A lone tyrosine is the only aromatic residue at the site considered here, on the glycine cleavage system H protein of a Planctomycetota bacterium. It sits on a strand, in a surface otherwise made largely of valines, leucines and acidic side chains. The binder was a 63-residue minibinder with two main helices. All structures and effects described below came from computational predictions assessed at the interface, and none was measured.

Target sequence: MRPSDRSYAESHEWAKLNGDIVLVGITDFAVEQLGELVYLDLPKPGRVLRKGESFGEVESVKAVSDLYAPADGEIVEVNSALSDDLDTLQTDPFGGGWLIKLRIKAPAQALSGLLDAKSYEQRVAAAH

Starting binder: PDIEDMTYEELLRLKEEAYEEYPEEKEELEGAPEEERKEAKNDVQRLMKAIKKRIKELEEEAQ

Predicted complex (target, then binder):
């Protein structure tokens, strides 16, 4: 069962709200579908994103996937450790494998339209 | 290999060769010490990072 403390996009990003910060990463399903990861491109802090906007790219030997913002916000932190240790994204995608932190202005509505964990589980089960 | 001296097409070929070779190398290292397996993965990750950086530079120069 994937974590219930966060929301999920259909494009397989997760978003965890804590105050006015949204922590963003990709799910274990996304990692599984990509295979062994070999490349990750993330933006710099200060970039302002709109929900659905591509903010980066992850690549394996068999597939490339864009990374999409699950909410509107400004990037205030990027997980720079991943540039030197991409394996953490693969082995701990819900923990140390986080990608960016967004500062948001309207927390109550920030993750509107995303899937909860149970809905996401049903979507990934149907995809198999 | 001197990534900075390669043409765009040579870089694309190098990328594809790396993607074909790494799965075979990974299979050959099955059962090898973890350090050796991780070194092979780190090598392909560093190579891909260099290739992608150079490809982006060339694409920007073409615009």
């Amino acid at each position: 069962m994937r974590p219930s403390d966060r929301s999920y996009a259909e494009s397989h990003e997760w978003a965890k709200l804590n105050g006015d910060i949204v922590l963003v990463g990709i799910t274990d399903f996304a990692v599984e579908q990509l295979g062994e990861l070999v490349y990750l491109d993330l933006p710099k802090p200060g970039r302002v994103l709109r929900k659905g906007e591509s903010f980066g790219e992850v690549e394996s030997v068999k597939a490339v996937s864009d990374l999409y913002a699950p909410a509107d916000g400004e990037i205030v932190e990027v997980n720079s450790a991943l540039s030197d240790d991409l394996d953490t994204l693969q082995t701990d995608p819900f923990g140390g494998g986080w990608l960016i932190k967004l500062r948001i202005k309207a927390p109550a509505q920030a993750l509107s339209g995303l899937l909860d964990a149970k809905s996401y589980e049903q979507r990934v089960a149907a995809a198999h | 290999p001197d990534i900075e001296d390669m043409t765009y097409e040579e870089l694309l070929r190098l990328k594809e060769e790396a993607y074909e070779e790494y799965p075979e190398e990974k299979e050959e290292l099955e059962g090898a010490p973890e350090e050796e397996r991780k070194e092979a993965k780190n090598d392909v990750q560093r190579l891909m990072k260099a290739i992608k950086k150079r490809i982006k530079e060339l694409e920007e120069e073409a615009q």

The starting design had no reliably predicted position on the target. Each mutant was made from, and compared with, the best design up to that point, called the baseline. Mutations always refer to the binder.

## Y19W/K41Y/Q45R/K56R

Y19W/K41Y/Q45R/K56R produced weaker predicted binding. It enlarged an aromatic residue on the first helix and placed a tyrosine and two arginines on the second. Neither parent nor mutant docked convincingly, so no contact could account for the difference.

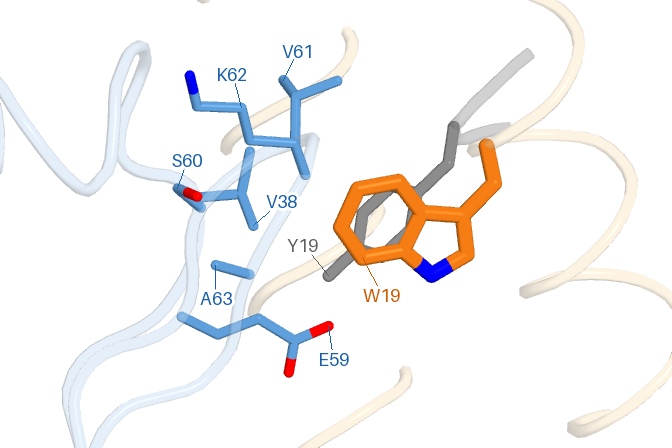
Y19W near target V38, E59 and V61, with the old side chain in gray, the new one in orange and target residues in blue. Each close-up shows one of several predicted models, with close polar atoms joined by dashes; a bond that most other predictions lack is treated as absent in the text.

## K15R/Y22R/K41Y

In the presence of K15R/Y22R/K41Y, predicted binding appeared diminished. Arginines on the first helix might have been expected to suit an acidic target, but together with the tyrosine on the second they yielded no dependable complex.

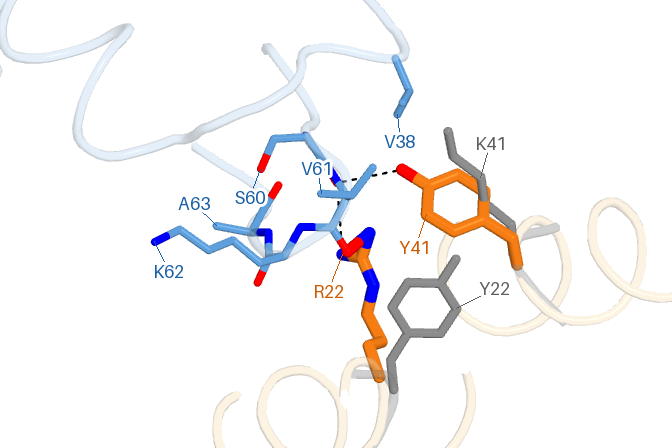
K41Y and Y22R with target V38, S60 and V61, the old binder laid onto the new pose.

## K15Y/Y19N/V44S/M48S

The K15Y/Y19N/V44S/M48S mutant was predicted to be an impaired binder. Both serines replaced hydrophobic side chains on the second helix, leaving less nonpolar surface to bury, although the placement remained too uncertain to confirm this as the cause.

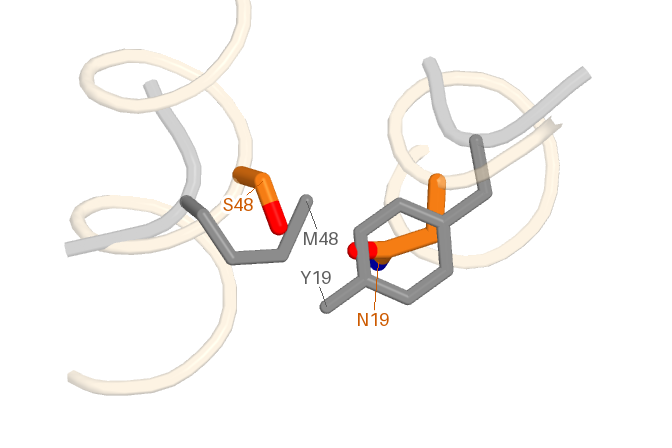
Y19N and M48S, the old binder laid onto the new pose, with no target residue close enough to be drawn.

## K15N/K26P/K38Y/V44M

With K15N/K26P/K38Y/V44M, the modelled complex seemed more loosely bound. The mutant gave up three lysines against an acidic partner and put a proline into the first helix. Either change could have been costly, but there was still no trustworthy interface to inspect.

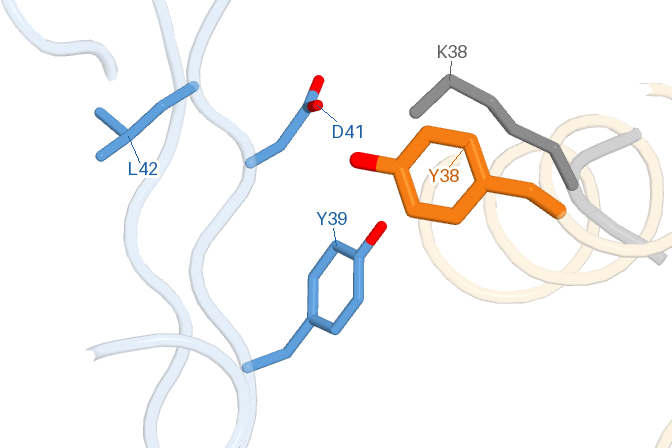
K38Y with target Y39, D41 and L42, the old binder laid onto the new pose.

## K38R/K41R/Q45F/K49Y

The predicted affinity of K38R/K41R/Q45F/K49Y came out behind the baseline. All four mutations lay on the second helix, two conserving positive charge and two adding aromatic rings. The combination did not settle the binder on the target.

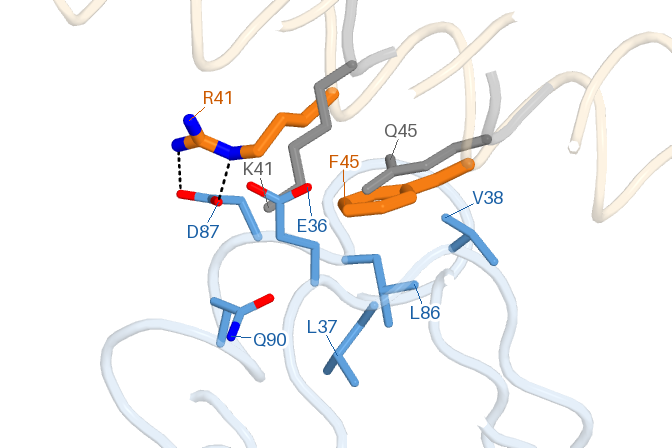
Q45F and K41R near target E36, V38, L86 and D87.

## Y19E/K38N/K52L/K56P

Y19E/K38N/K52L/K56P diminished predicted binding. Adding a glutamate and removing three lysines made the binder more negative, plausibly a poor match for this target, and the proline may have disturbed the second helix. The starting design remained the baseline.

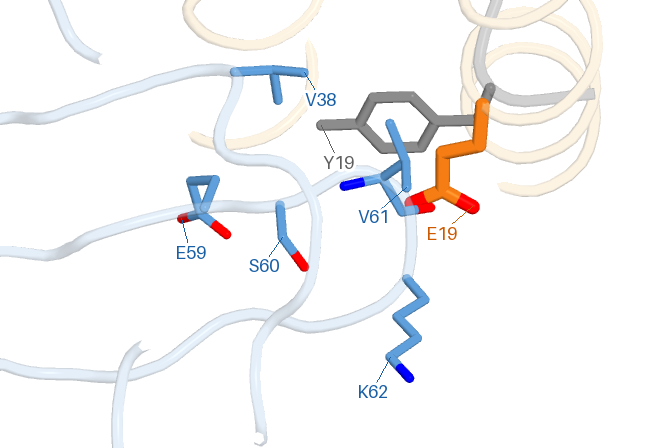
Y19E near target V38, E59 and V61.

## Y19L/Q45Y

Y19L/Q45Y produced far tighter predicted binding and became the baseline. The binder now took up a well-defined position. Its Y45, on the second helix, packed against target Y39, S83 and L86 and formed a hydrogen bond to the backbone of target L82. Tyrosine seemed well suited to this spot, offering a ring for nonpolar neighbours and a hydroxyl for the main chain.

On the first helix, binder L19 only brushed target V38, E59, S60 and V61. The contacts pointed to Y45 as the anchor, but the smaller residue at position 19 may also have let the helix approach, and the two were never tested apart.

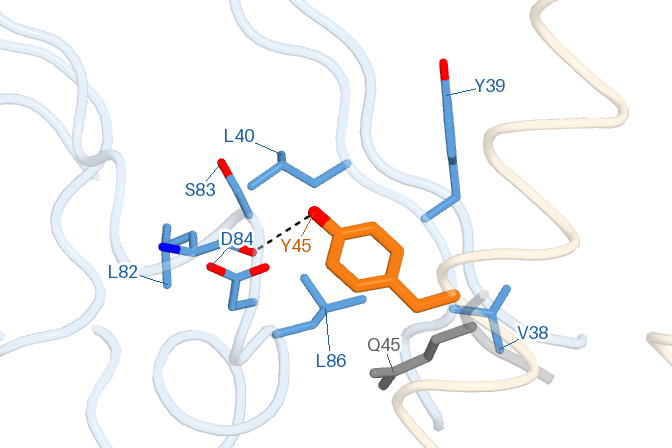
Q45Y among target V38, Y39, L82, S83 and L86.

## T7N/K26M/V44I

In the presence of T7N/K26M/V44I, predicted binding appeared enhanced, and all three mutations were carried forward. Binder V44 had only grazed target V38, whereas isoleucine, one carbon larger, packed against it. Binder Y22 also gained packing against target V61. Position 7, in a loop, made no lasting contact with either side chain.

Several polar contacts were sacrificed. K26M removed a salt bridge to target E36, leaving only a glancing contact. Binder K41 lost its own bridge to that glutamate and its hydrogen bond to the target L37 backbone, and binder K56 lost a bridge to target D41. Closer packing around the target's valines apparently outweighed these losses.

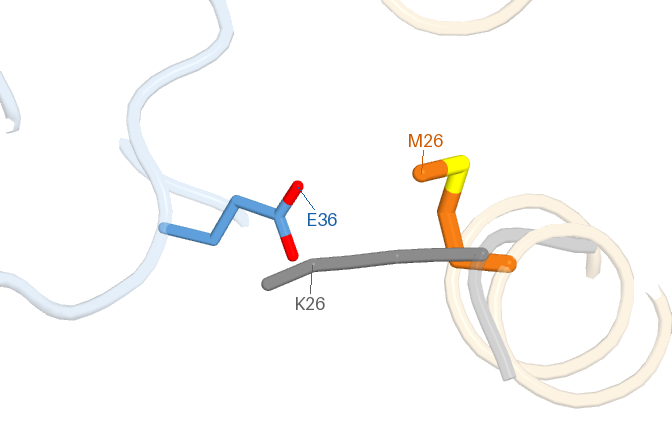
K26M beside target E36.

## Y22R/K52R/K56R

The Y22R/K52R/K56R mutant was predicted to be a severely impaired binder. Binder Y22 had hydrogen-bonded to target E36 and packed against E36, V38 and V61. Arginine formed a salt bridge with the glutamate but no longer packed against V38, and binder M48 lost its packing against target E59.

Binder R52 preserved the lysine's contacts with target Y39, E57 and E59, while binder R56 merely skimmed target Y39. Lost packing was therefore the likeliest explanation, although the contact changes were modest for so large a decline.

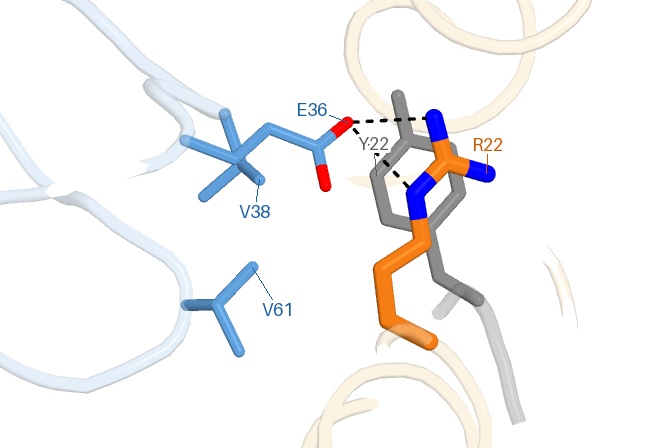
Y22R with target E36, V38 and V61.

## K15L/K52Q

With K15L/K52Q, the modelled complex seemed much more loosely bound. Binder K15 had formed a salt bridge with target E59, which leucine scarcely reached. Binder K52 had bridged target E57 and E59, whereas glutamine kept only a hydrogen bond to E59 and the packing against target Y39.

Binder L19 also lost its packing against target V38, and a restored bridge from binder K56 to target D41 did not compensate. The two glutamates appeared to need positive partners, though the share of each lysine could not be separated.

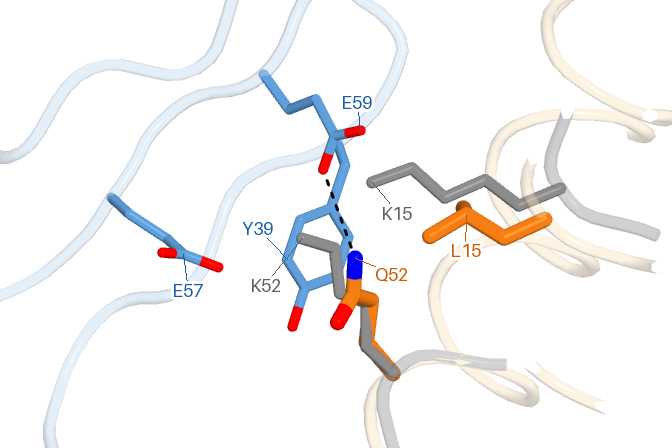
K52Q and K15L with target Y39, E57 and E59.

## K15Y/N42R/I44W/K49W

The predicted affinity of K15Y/N42R/I44W/K49W came out far behind the baseline, and the binder lost its defined position. Previously, binder K15 had paired with target E59, I44 had rested on target V38, and K49 had packed against target Y39 while hydrogen-bonding to the S83 backbone. Binder N42 had made only marginal contact with target D84. The tryptophans may have been too bulky for positions already fitted to the target, compounding the loss of lysine charge.

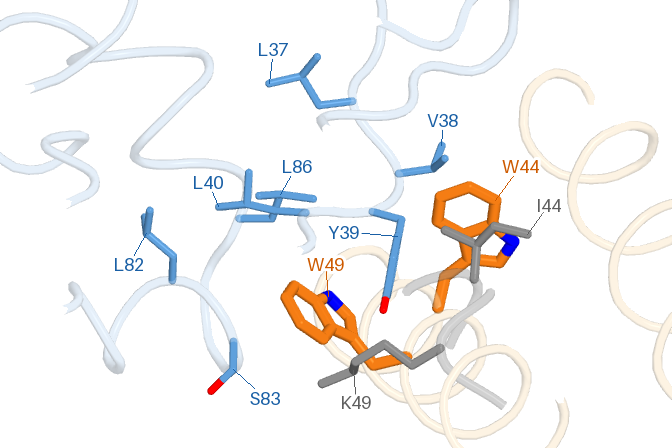
K49W and I44W near target V38, Y39 and S83.

## Y22W/K38N/K52E

Y22W/K38N/K52E sharply diminished predicted binding, leaving no credible docked arrangement. K38N removed the charge that had paired with target D85, and K52E put an acid where lysine had bridged target E57 and E59, probably turning attraction into repulsion. Y22W removed the tyrosine hydroxyl beside target E36.

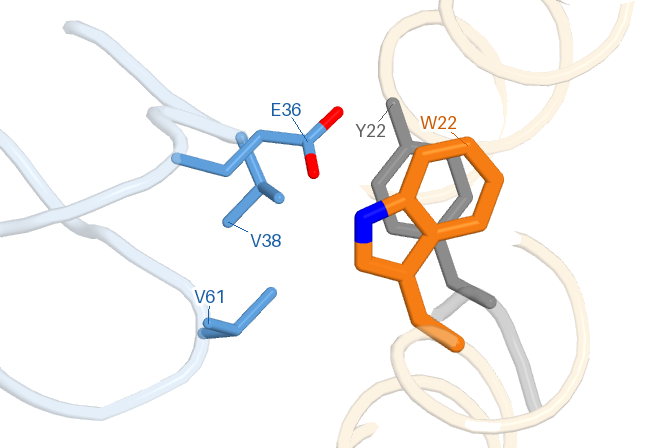
Y22W with target E36, V38 and V61.

## K15P/Y22W/M26N

K15P/Y22W/M26N produced far weaker predicted binding, again without a reliable placement. All three mutations lay on the first helix. Proline could not maintain the salt bridge to target E59 and may have distorted the helix, while tryptophan again replaced a tyrosine fitted against target E36, V38 and V61. Binder M26 had had little contact to lose.

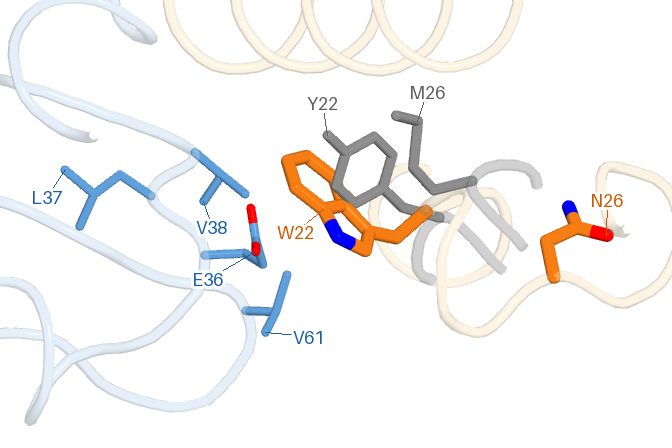
Y22W and M26N near target E36, V38 and V61.

## K15R/K38L/K41P

In the presence of K15R/K38L/K41P, predicted binding appeared greatly diminished, and the docking became uncertain. In the baseline, binder K15, K38 and K41 had formed salt bridges with target E59, D85 and D87, respectively. Arginine conserved the first charge, but both aspartates lost their partners. A proline one turn before binder Y45 may also have disrupted the helix carrying it.

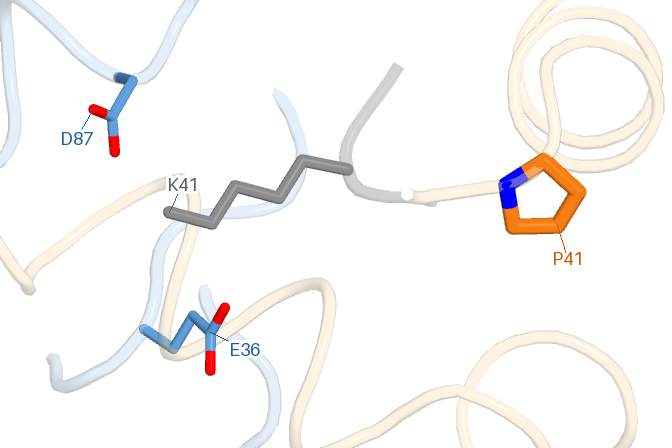
K41P with target E36 and D87, the mutant laid onto the earlier design's pose.

## E4P/L11A/P23V/E36A

The E4P/L11A/P23V/E36A mutant was predicted to be an improved binder and became the baseline. Only binder position 23, on the first helix, was in steady contact with the target, and valine packed against target V61 as proline had. The contacts therefore did not explain the gain. Removing a helical proline may have steadied the fold, or losing two glutamates may have eased repulsion from the acidic target.

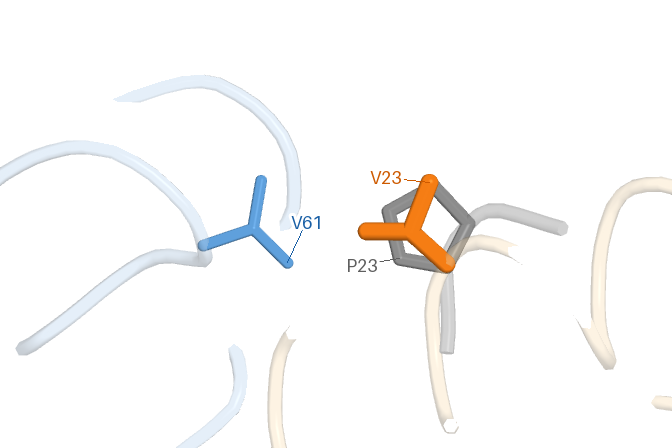
P23V beside target V61.

## L19I/Y22V/K38R/Y45W

With L19I/Y22V/K38R/Y45W, the modelled complex seemed far more loosely bound and had no well-supported geometry. Both interface tyrosines were replaced at once. Binder Y45 had packed against target Y39, S83, D84 and L86, and tryptophan may have been unable to fit there or reproduce the bond to the L82 backbone. Valine at binder position 22 offered neither ring nor hydroxyl. L19I and K38R, at contacts with target V38 and D85, were milder changes.

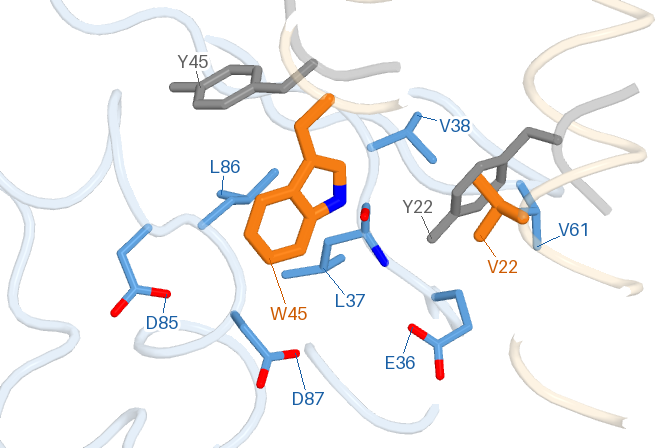
Y45W and Y22V near target E36, V38, V61 and L86.

## E17Q/K38R/E39Q

The predicted affinity of E17Q/K38R/E39Q came out about even with the baseline, which was retained. Binder R38 kept the salt bridge to target D85 and extended to D87, without evident benefit. Binder positions 17 and 39 made no persistent contact before or after, and their neutralisation suggested that shedding negative charge was not enough in itself.

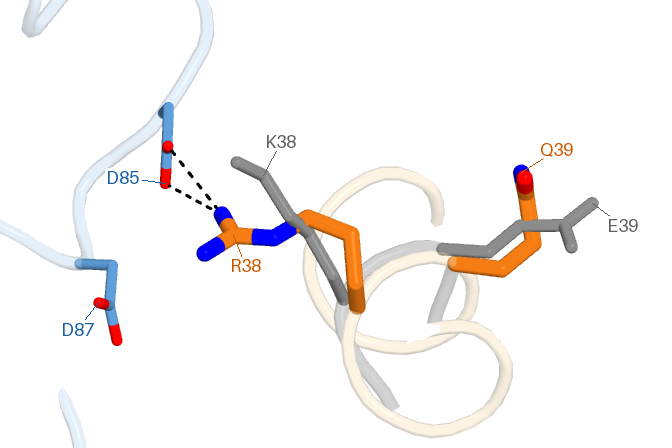
K38R and E39Q with target D85 and D87.

## What the target favored

The best design combined Y19L/Q45Y, T7N/K26M/V44I and E4P/L11A/P23V/E36A. It had a confidently modelled interface and was predicted to bind far better than the starting design.

Final binder: PDIPDMNYEEALRLKEEALEEYVEEMEELEGAPEEARKEAKNDIYRLMKAIKKRIKELEEEAQ

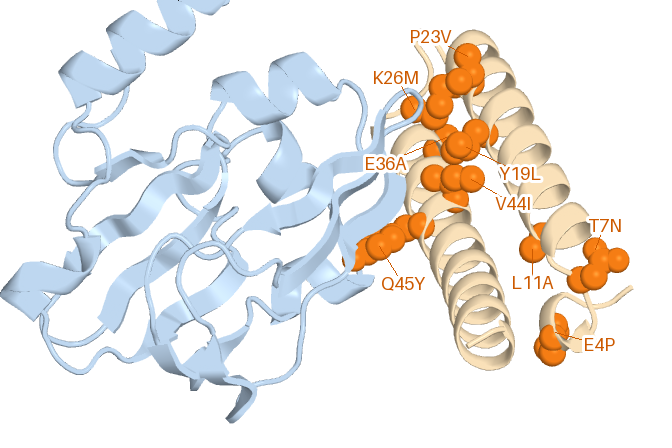
The whole final complex, with the target in pale blue, the binder in pale orange and side chains differing from the start as orange spheres.

The predictions favored a packed centre built on two binder tyrosines: Y45 between target Y39 and L86, bonded to the L82 backbone, and Y22 across target E36, V38 and V61. Moderately sized hydrophobic residues completed it, with binder L19, I44 and M48 on target V38 and binder V23 on target V61. Around this centre, they favored positive side chains facing the target's acids: binder K15 and K52 at the E57 and E59 pair, lysine or arginine at position 38 for D85, and K41 for D87. Binder K49 added packing against target Y39 and a bond to the S83 backbone. Binder E34 remained close to target D87, a possible repulsion that was never tested.

Although each was seen only in combination, the changes that the predictions disfavored were replacing either tyrosine, crowding the interface with tryptophan, introducing prolines into the helices, and neutralising or reversing the lysines facing target E57, E59, D85 and D87.